Stepwise edits to a minibinder against DegU

The target was the transcriptional regulatory protein DegU from an unclassified Bacteroidota.

Target sequence: MAIRIALADDHQLVRKGIRLLLESIEGFKVVAEAANGKELIEEIANINRLPDIALIDVNMPVMDGHETVSVLREKYPELRLIALSVNNDLHVIREMVRLGANAYLFKDSSPAVFRTVLQEVLDKGCYYDKQVIESLLIPENMINGHPTRNGYRNLIRSLSSRELEFIKFCCSELTYKEIADKMNISQRTVDGYRESVFDKLEVKSRTGLVLFAFNAGIYLPEN

Starting minibinder: SLEAFLKALRGMDGESAYDAAEAYLEALRRELRERGVEDPEDDPEFRRELARIRDVVWEVIMASQ

A model of the two together, with the target as the first chain:
């Protein structure tokens, strides 16, 4: 069964190139295409089956990528959202992740990189480069290794021990199915932890959760 | 031949390369249908040429950005 892709980018030639790239990869199909965010949202609402992934350019007329990610995340919590950019602006990356993007991808990436990011987002609901995510840390919520009292402390205190364990597994390479196995719980129970944790921490994607965990000092080094 | 076409694509701007590639692929689809292929998109010959054309068009478009 083909992986269903929605694509929005205001640069017609780049959009055409991305479409050709995506359709040349076996198992992928572009099912919606738009020149701006408003058109993309309308296209997604009009197709009879939700796409698996939406690729969203950051800079678009009428409705830009920021608003588009925000609207789609609210309307379709399970839709995977990938921000596309020609620009390595860390502020843009942080904001797109905060709004609910599952990943960030440069438009000039090779076809191999596109496939890798798409596959990772499908398998885990996230993709991030560790150097990039570490550069997104917000130092003002840390005072010499001590989180501020009103920063992350109250949010962390609202977490159960099992929710904290879930968060730590989300910072690994495991899929949600593998996390369920590691915690000896059902997939339905993992879905419950995900929903509860996302709500409590006000994060909107697994990538956003990983960023939160880094900022809050919950992150464990991979060993 | 495909090799001559790929060489020609590399000499075009991105818009021209994309348009030429689409025309070539559409002609290949038509030819495959005339030979009795029910779904050209799944045909091994089509997939091979698409992949090679994609790589060159991508290279040309990205170089012009």
């Amino acid at each position: 069964m083909a992986i269903r892709i929605a694509l929005a980018d205001d640069h017609q030639l780049v959009r055409k190139g991305i479409r050709l790239l995506l359709e040349s990869i076996e198992g992928f199909k572009v099912v919606a295409e738009a020149a701006n965010g408003k058109e993309l949202i309308e296209e997604i609402a009009n197709i009879n089956r939700l796409p698996d992934i939406a690729l969203i350019d950051v800079n678009m007329p009428v409705m830009d990528g920021h608003e588009t990610v925000s609207v789609l995340r609210e309307k379709y919590p399970e839709l995977r959202l990938i921000a596309l950019s020609v620009n390595n602006d860390l502020h843009v990356i942080r904001e797109m992740v905060r709004l609910g993007a599952n990943a960030y991808l440069f438009k000039d990436s090779s076809p191999a990189v596109f496939r890798t990011v798409l596959q990772e987002v499908l398998d885990k609901g996230c993709y991030y480069d560790k150097q990039v995510i570490e550069s997104l840390l917000i130092p003002e919520n840390m005072i010499n290794g001590h989180p501020t009292r009103n920063g992350y402390r109250n949010l962390i205190r609202s977490l159960s021990s099992r929710e904290l364990e879930f968060i730590k597994f989300c910072c690994s390479e495991l899929t949600y199915k593998e996390i369920a196995d590691k915690m000896n719980i059902s997939q339905r129970t993992v879905d419950g932890y995900r929903e509860s944790v996302f709500d409590k921490l006000e994060v909107k994607s697994r990538t956003g959760l990983v960023l939160f965990a880094f900022n809050a000092g919950i992150y464990l080094p991979e060993n | 031949s495909l090799e001559a076409f790929l060489k020609a694509l590399r000499g075009m701007d991105g818009e021209s390369a994309y348009d030429a590639a689409e025309a070539y692929l559409e002609a290949l689809r038509r030819e495959l249908r005339e030979r009795g292929v029910e779904d050209p998109e799944d045909d091994p010959e089509f997939r091979r040429e698409l992949a090679r054309i994609r790589d060159v068009v991508w290279e040309v478009i990205m170089a012009s950005q």

All structures and binding outcomes here were predicted by computation, and none was measured.

The first step applied p.Arg47Leu/p.Ile61Val/p.Met62Phe to the binder, and per the model it probably impaired recognition of the target severely. All three positions lay on the binder's third helix. Arg47 had hydrogen-bonded to the backbone of the target's Ser24, while Ile61 and Met62 had rested against the target's Leu13 and Asp108, respectively. Leucine cannot make that bond and valine has less reach than isoleucine, but the variant could not be placed reliably, so these explanations remained inferences. The starting design stayed as the baseline.

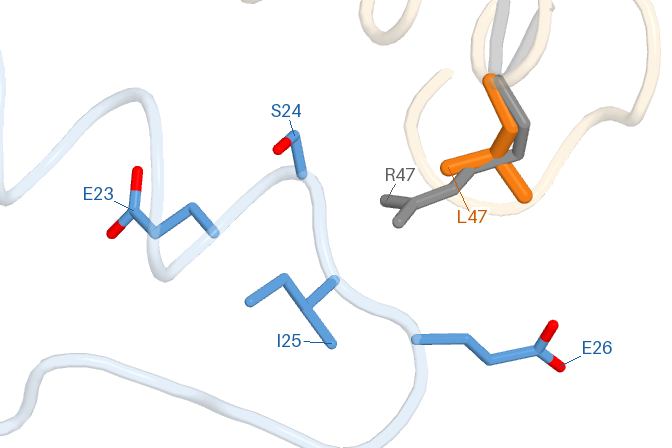
The p.Arg47Leu edit, laid onto the earlier pose by target residues Glu23 to Glu26, with the old side chain gray, the new one orange and the target blue. Here and below, any dashes link polar atoms that lie close in one sampled model; the text counts only contacts that most of the models share.

The next step, p.Glu15Ser/p.Tyr18Gln/p.Met62Tyr, was likely a major setback. On the binder's second helix, Glu15 had formed a salt bridge with the target's Lys16, and Tyr18 had leaned on the same lysine. The edits removed both the charge and the ring while adding bulk at position 62. No dependable complex emerged to show which mattered.

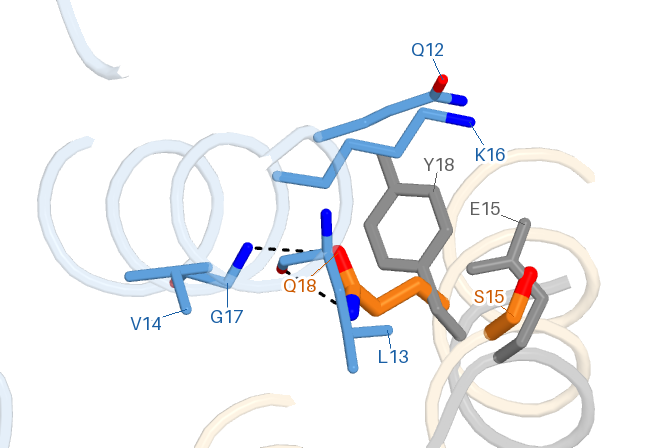
The p.Tyr18Gln and p.Glu15Ser edits beside target Gln12, Leu13, Val14, Lys16 and Gly17.

All told, the p.Leu25Phe/p.Arg47Glu/p.Arg54Glu variant was predicted to bind far more weakly. The binder's Leu25 had only grazed the target's Leu20, but Arg54 had lain across the target's Leu21 and Ser24, hydrogen-bonding to the serine. Turning both arginines into glutamates put negative charge near the target's Glu23 and Glu26. Repulsion was plausible, though the model offered no firm placement to check.

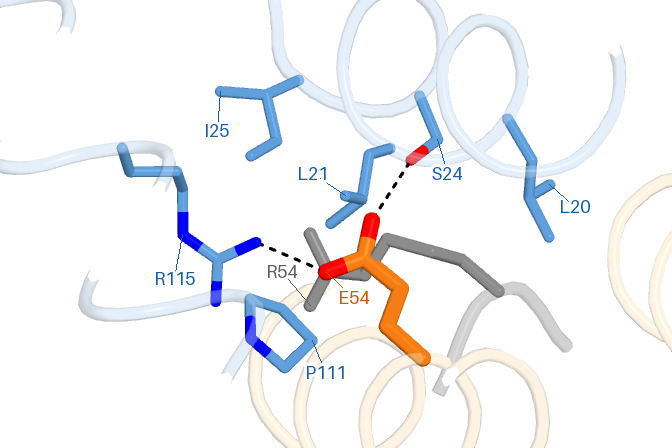
The p.Arg54Glu edit among target Leu20, Leu21, Ser24, Ile25, Pro111 and Arg115.

With p.Glu15Gln/p.Met62Gln, predicted binding improved relative to the baseline. Gln15 gave up the salt bridge and only brushed the target's Leu13 and Lys16, so that charge pair was evidently dispensable. Gln62 sat against the target's Asp108 as methionine had, and its amide may have suited this polar loop better. Neither edit could be credited alone, and both were carried into the new baseline.

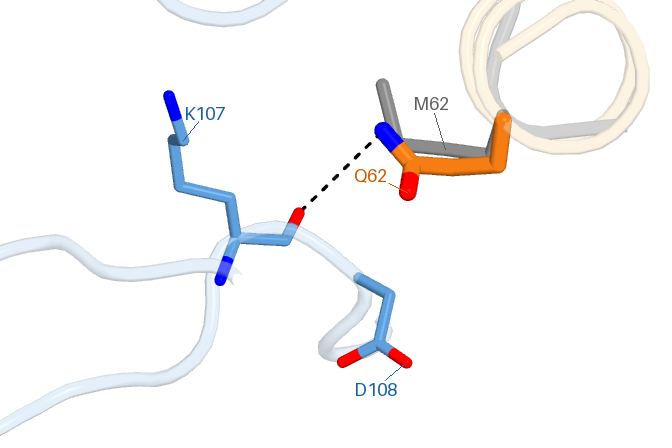
The p.Met62Gln edit next to target Lys107 and Asp108.

The computed consequence of p.Arg47Tyr/p.Trp58Tyr/p.Gln65Phe was greatly weakened binding. The binder's Trp58 had nestled among the target's Gly17, Ile18, Leu21, Pro111 and Phe114, and hydrogen-bonded to the Ser109 backbone. Tyrosine is smaller and holds its donor elsewhere, so it probably could not both fill that hollow and keep the bond. The variant, whose position remained uncertain, also lacked Arg47 and the Gln65 amide that had bonded to the target's His11.

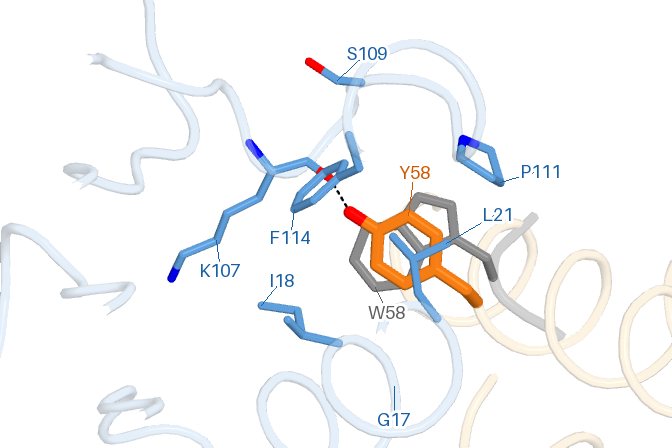
The p.Trp58Tyr edit amid target Gly17, Ile18, Leu21, Lys107, Ser109, Pro111 and Phe114.

According to the model, p.Arg47Leu/p.Ile61Gln probably damaged recognition badly. No convincing arrangement was found, but each edit ran against the local chemistry. Position 47 lost its hydrogen-bond donor for the target's Ser24 backbone, and position 61 offered a polar amide to the target's greasy Leu13.

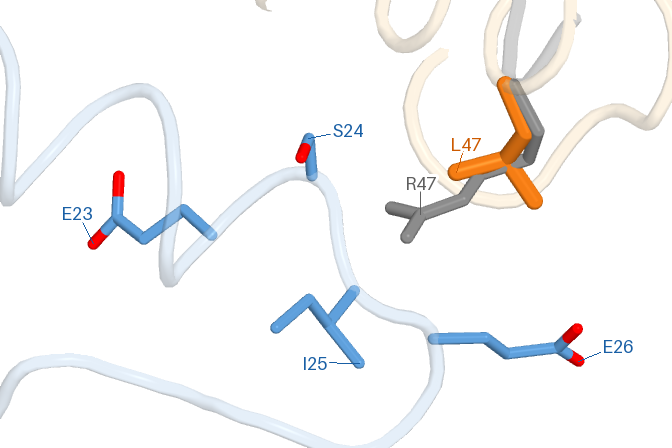
The p.Arg47Leu edit, superimposed on the earlier pose near target Glu23, Ser24, Ile25 and Glu26.

The pair p.Asp55Ile/p.Gln65Met was likely a setback. Met65 kept touching the target's Val14 and reached Lys107, but lost the hydrogen bond to His11. Ile55 exchanged a marginal contact with the target's Pro111 for an equally faint one with Ser24. Meanwhile, the binder's Arg54 let go of the target's Leu21 and its bond to Ser24, forming a salt bridge with Glu23, and the binder's Leu50 came off Ser24. The new charge pair apparently did not repay those losses.

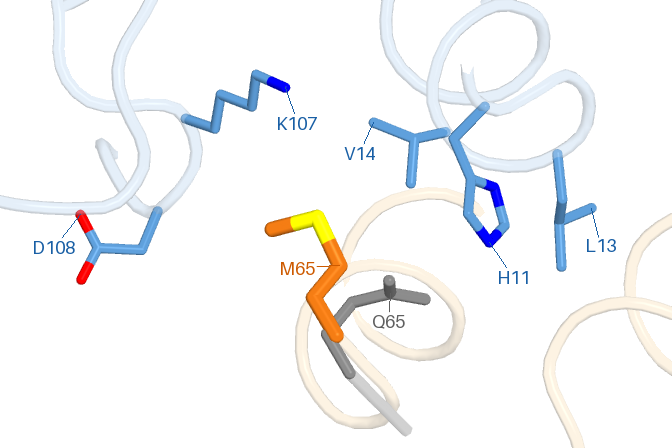
The p.Gln65Met edit with target His11, Leu13, Val14, Lys107 and Asp108.

Overall, the p.Gly14Asn/p.Glu22Gln/p.Leu50Phe variant was expected to bind much more weakly. The binder's Gly14 and Glu22 had only skimmed the target's Leu13 and Leu20, respectively, whereas Leu50 had sat directly against the target's Ser24. A rigid ring there, or a new side chain at the glycine, might have crowded the interface, but the modelled complex was too uncertain to tell.

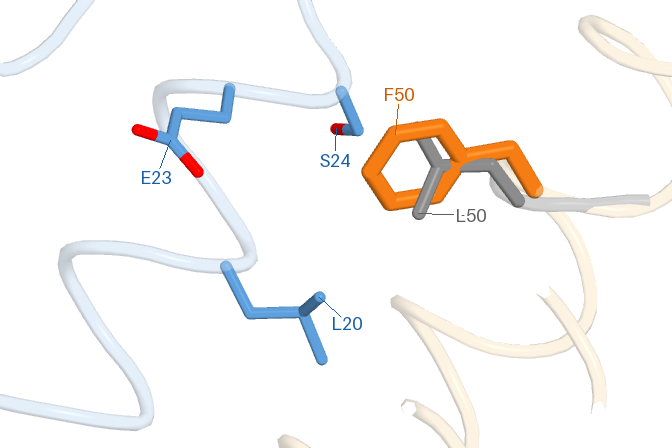
The p.Leu50Phe edit facing target Leu20, Glu23 and Ser24.

For p.Tyr18Phe/p.Leu50Phe/p.Asp55Gln, predicted binding deteriorated sharply, again without a trustworthy placement. Phe18 retained the ring that had lain against the target's Lys16, and Gln55 neutralized a residue at the fringe of the target's Pro111. Both looked mild, so suspicion fell on Phe50, shared with the previous step, although it was never tested alone.

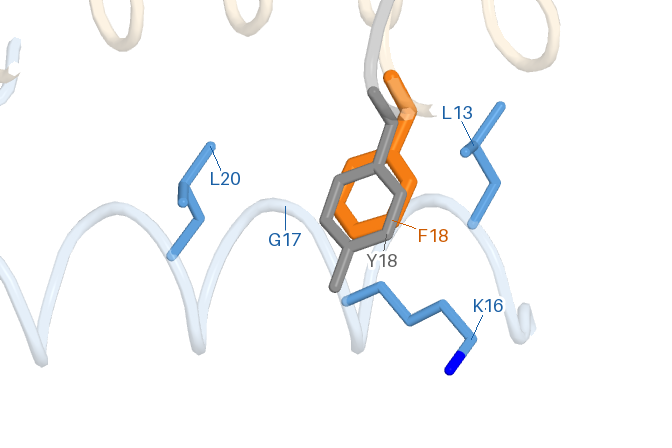
The p.Tyr18Phe edit alongside target Leu13, Lys16, Gly17 and Leu20.

The modelled result of p.Glu22Arg/p.Leu50Pro/p.Gln62Arg was weakened binding. Arg62 kept contact with the target's Asp108, added a hydrogen bond to its backbone and reached Ser109. The binder's Arg47 and Arg48 also found new partners, the target's Phe28 backbone and Glu26. However, Arg22 and Pro50 made no lasting contact, and the binder's Arg54 traded its hold on the target's Leu21, Ser24 and Pro111 for a bond to the Leu20 backbone. Proline may have distorted the third helix, and the added polar contacts did not appear to compensate.

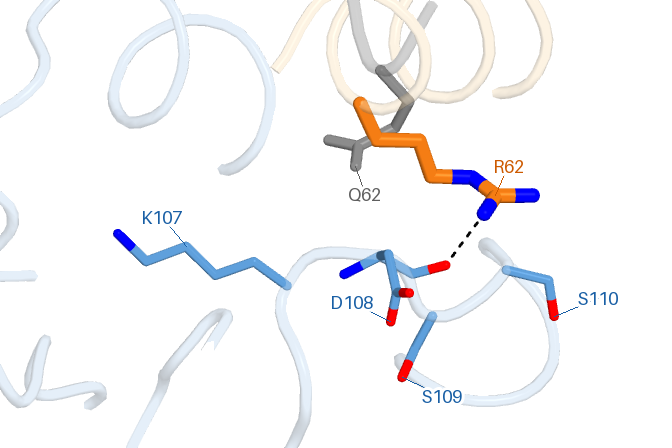
The p.Gln62Arg edit by target Lys107, Asp108, Ser109 and Ser110.

Per the model, p.Leu50His/p.Ile61Gln/p.Gln65Thr probably impaired recognition heavily. Polar side chains replaced the aliphatic ones that had met the target's Ser24 and Leu13, and threonine was perhaps too short to reach the target's His11. Lost hydrophobic contact was a reasonable guess, though no well-defined complex was available to support it.

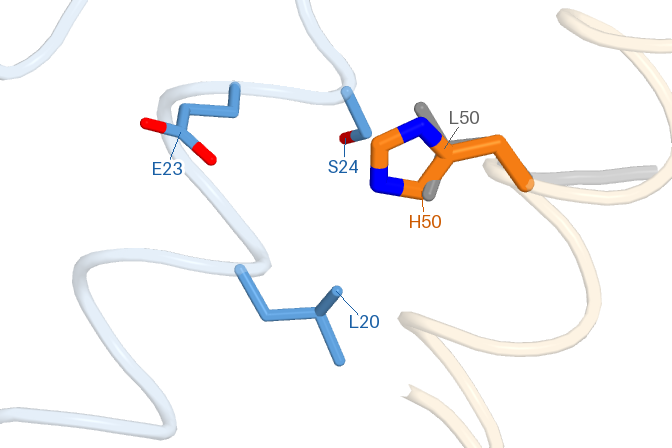
The p.Leu50His edit opposite target Leu20, Glu23 and Ser24.

The combination p.Gly14Arg/p.Glu22Ser/p.Gln62Glu was likely a large step backward, and the binder could not be located with any assurance. Glu62 would have set a carboxylate against the target's Asp108, where neutral glutamine had fitted. Arg14 also introduced a long, charged side chain near the target's Leu13. Either seemed a likelier cause than shortening Glu22, which had scarcely reached the target's Leu20.

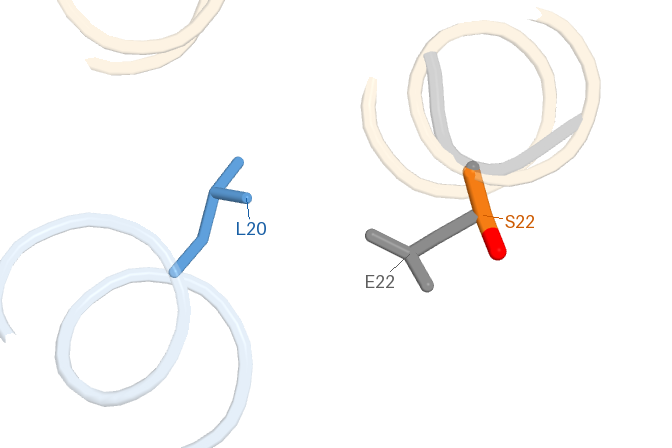
The p.Glu22Ser edit, overlaid on the earlier pose near target Leu20.

On balance, the p.Leu50Ala/p.Gln62Tyr variant was computed to bind far less well. Alanine removed most of the side chain that had met the target's Ser24, and tyrosine brought a bulky ring to the target's Asp108. As with the earlier aromatic residues at position 62, no stable placement emerged, though each had come with other edits.

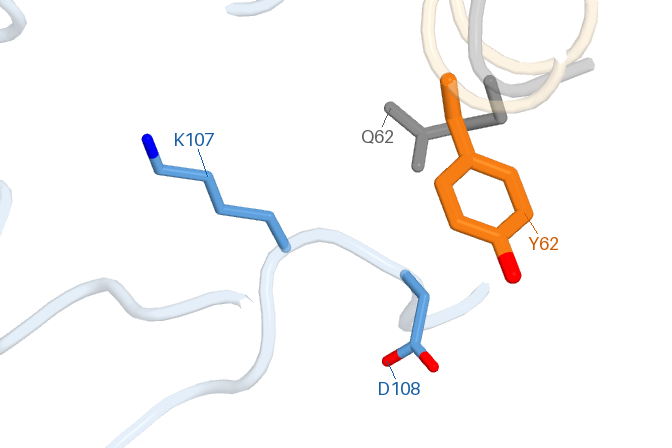
The p.Gln62Tyr edit close to target Lys107 and Asp108.

With p.Arg47His/p.Asp55Leu, expected binding fell steeply from the baseline. Leu55 settled against the target's Ser24 and Pro111, but the shorter His47 lost the bond to the Ser24 backbone and found no replacement. As with Ile55 earlier, the binder's Arg54 turned from the target's Leu21 and Ser24 toward Glu23, and Leu50 lost its contact. The repetition suggested that a hydrophobic residue at position 55 shifted how the helix sat.

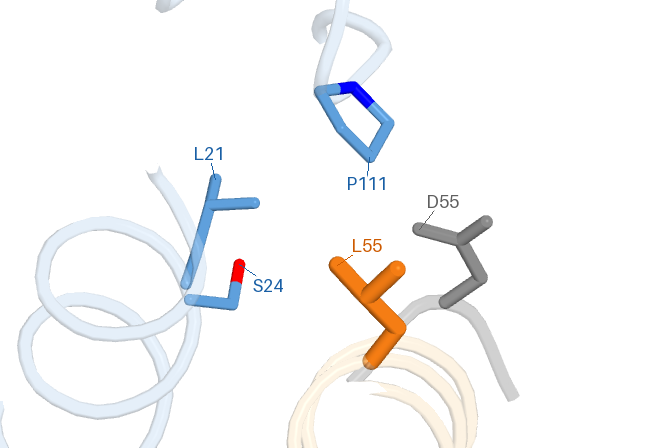
The p.Asp55Leu edit with target Leu21, Ser24 and Pro111.

The predicted consequence of p.Ala51Arg/p.Arg54Ala/p.Glu59Asp was greatly strengthened binding. Ala54 gave up the arginine's contacts with the target's Ser24 and Pro111, hydrogen bond included, and lay against the target's Leu20 and Leu21. The binder's Leu50 now reached Leu20 too, and its Asp55 pressed against the target's Pro111 and formed a salt bridge with Arg115. I inferred that the small methyl group let the helix settle onto the leucines.

The other two positions had previously made no consistent contact. Arg51 now lay against the target's Arg115 despite their like charges, perhaps tolerated because the binder's Asp55 was close by, while Asp59 just grazed the target's Pro111. The binder's Gln62 and Gln65 slipped off the target's Asp108 and Val14, respectively. The edits were not separated, and all three entered the baseline.

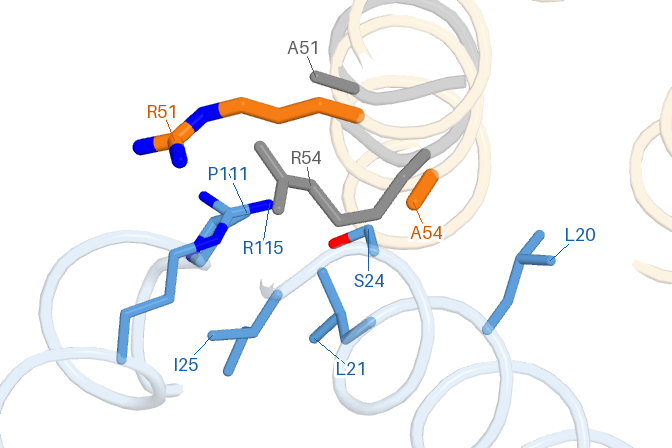
The p.Arg54Ala and p.Ala51Arg edits among target Leu20, Leu21, Ser24, Ile25, Pro111 and Arg115.

In the model, p.Arg47Leu/p.Asp55Glu probably undermined recognition severely, leaving no credible complex. By then the binder's Arg47 had been bonding to the backbones of the target's Glu23, Ser24 and Ile25, capping the end of a helix as leucine cannot. Glu55 kept its charge, but its extra length might have upset the pairing with the target's Arg115.

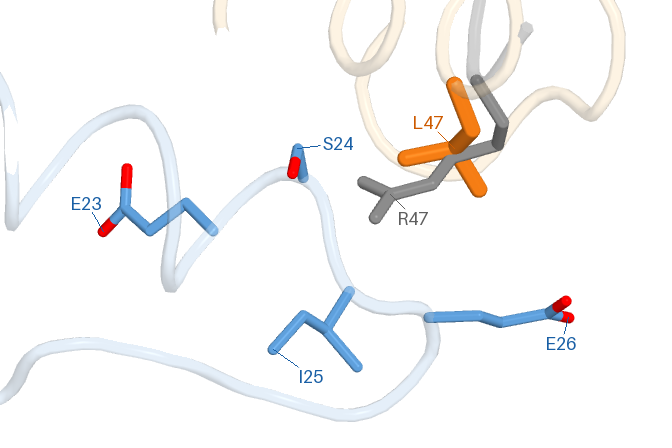
The p.Arg47Leu edit, mapped onto the earlier pose at target Glu23, Ser24, Ile25 and Glu26.

The set p.Gly11Arg/p.Tyr18Leu/p.Glu41Asp was likely an improvement. Leu18 kept the tyrosine's contacts with the target's Leu13 and Lys16 but lost a hydrogen bond to Arg19. Binder positions 11, in the first helix, and 41, in a loop, had no persistent target contact before or after. The contacts did not explain the gain, though replacing glycine might have steadied the first helix. All three edits were kept.

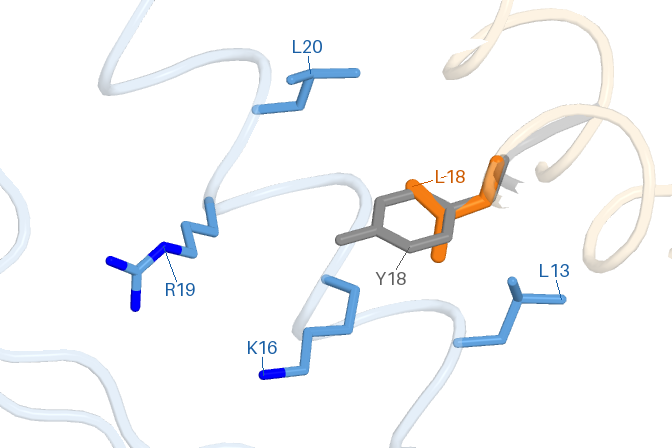
The p.Tyr18Leu edit beside target Leu13, Lys16, Arg19 and Leu20.

That variant was the best of the run, with a confidently modelled interface and far stronger predicted binding than the start. It carried p.Gly11Arg/p.Glu15Gln/p.Tyr18Leu/p.Glu41Asp/p.Ala51Arg/p.Arg54Ala/p.Glu59Asp/p.Met62Gln.

Final minibinder: SLEAFLKALRRMDGQSALDAAEAYLEALRRELRERGVEDPDDDPEFRRELRRIADVVWDVIQASQ

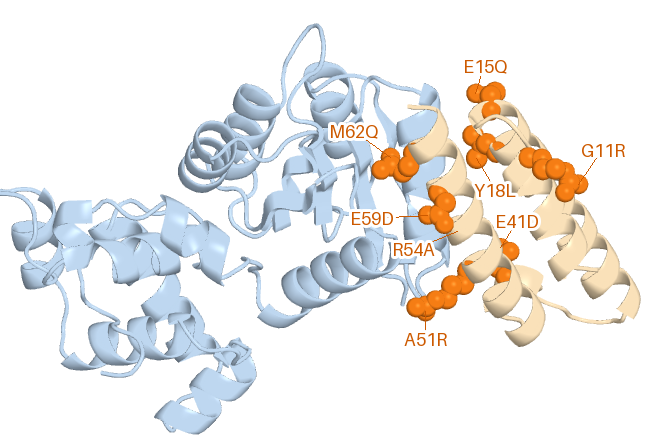
The whole final complex, with the target pale blue, the binder pale orange and side chains that differ from the start as orange spheres.

For this target, the predictions favored a binder helix with a largely hydrophobic face. Trp58 filled the hollow around the target's Gly17, Ile18, Leu21 and Phe114 and bonded to the Ser109 backbone. Leu50, Val57 and a small Ala54 covered the target's Leu20, while Ile61, Leu18 and Gln15 met the target's Leu13. At the edges, the model preferred polar partners: Arg47 for the target's backbone from Glu23 to Ile25, Asp55 for the target's Arg115, and a neutral Gln62, which in the final complex again touched the target's Asp108 and bonded to the Lys107 backbone.

Every variant that replaced the binder's Arg47, Leu50, Trp58 or Ile61 was predicted to bind more weakly. So were those with a hydrophobic residue at position 55 or an aromatic or charged one at position 62. Because the edits always came in groups, these were patterns to avoid rather than isolated effects.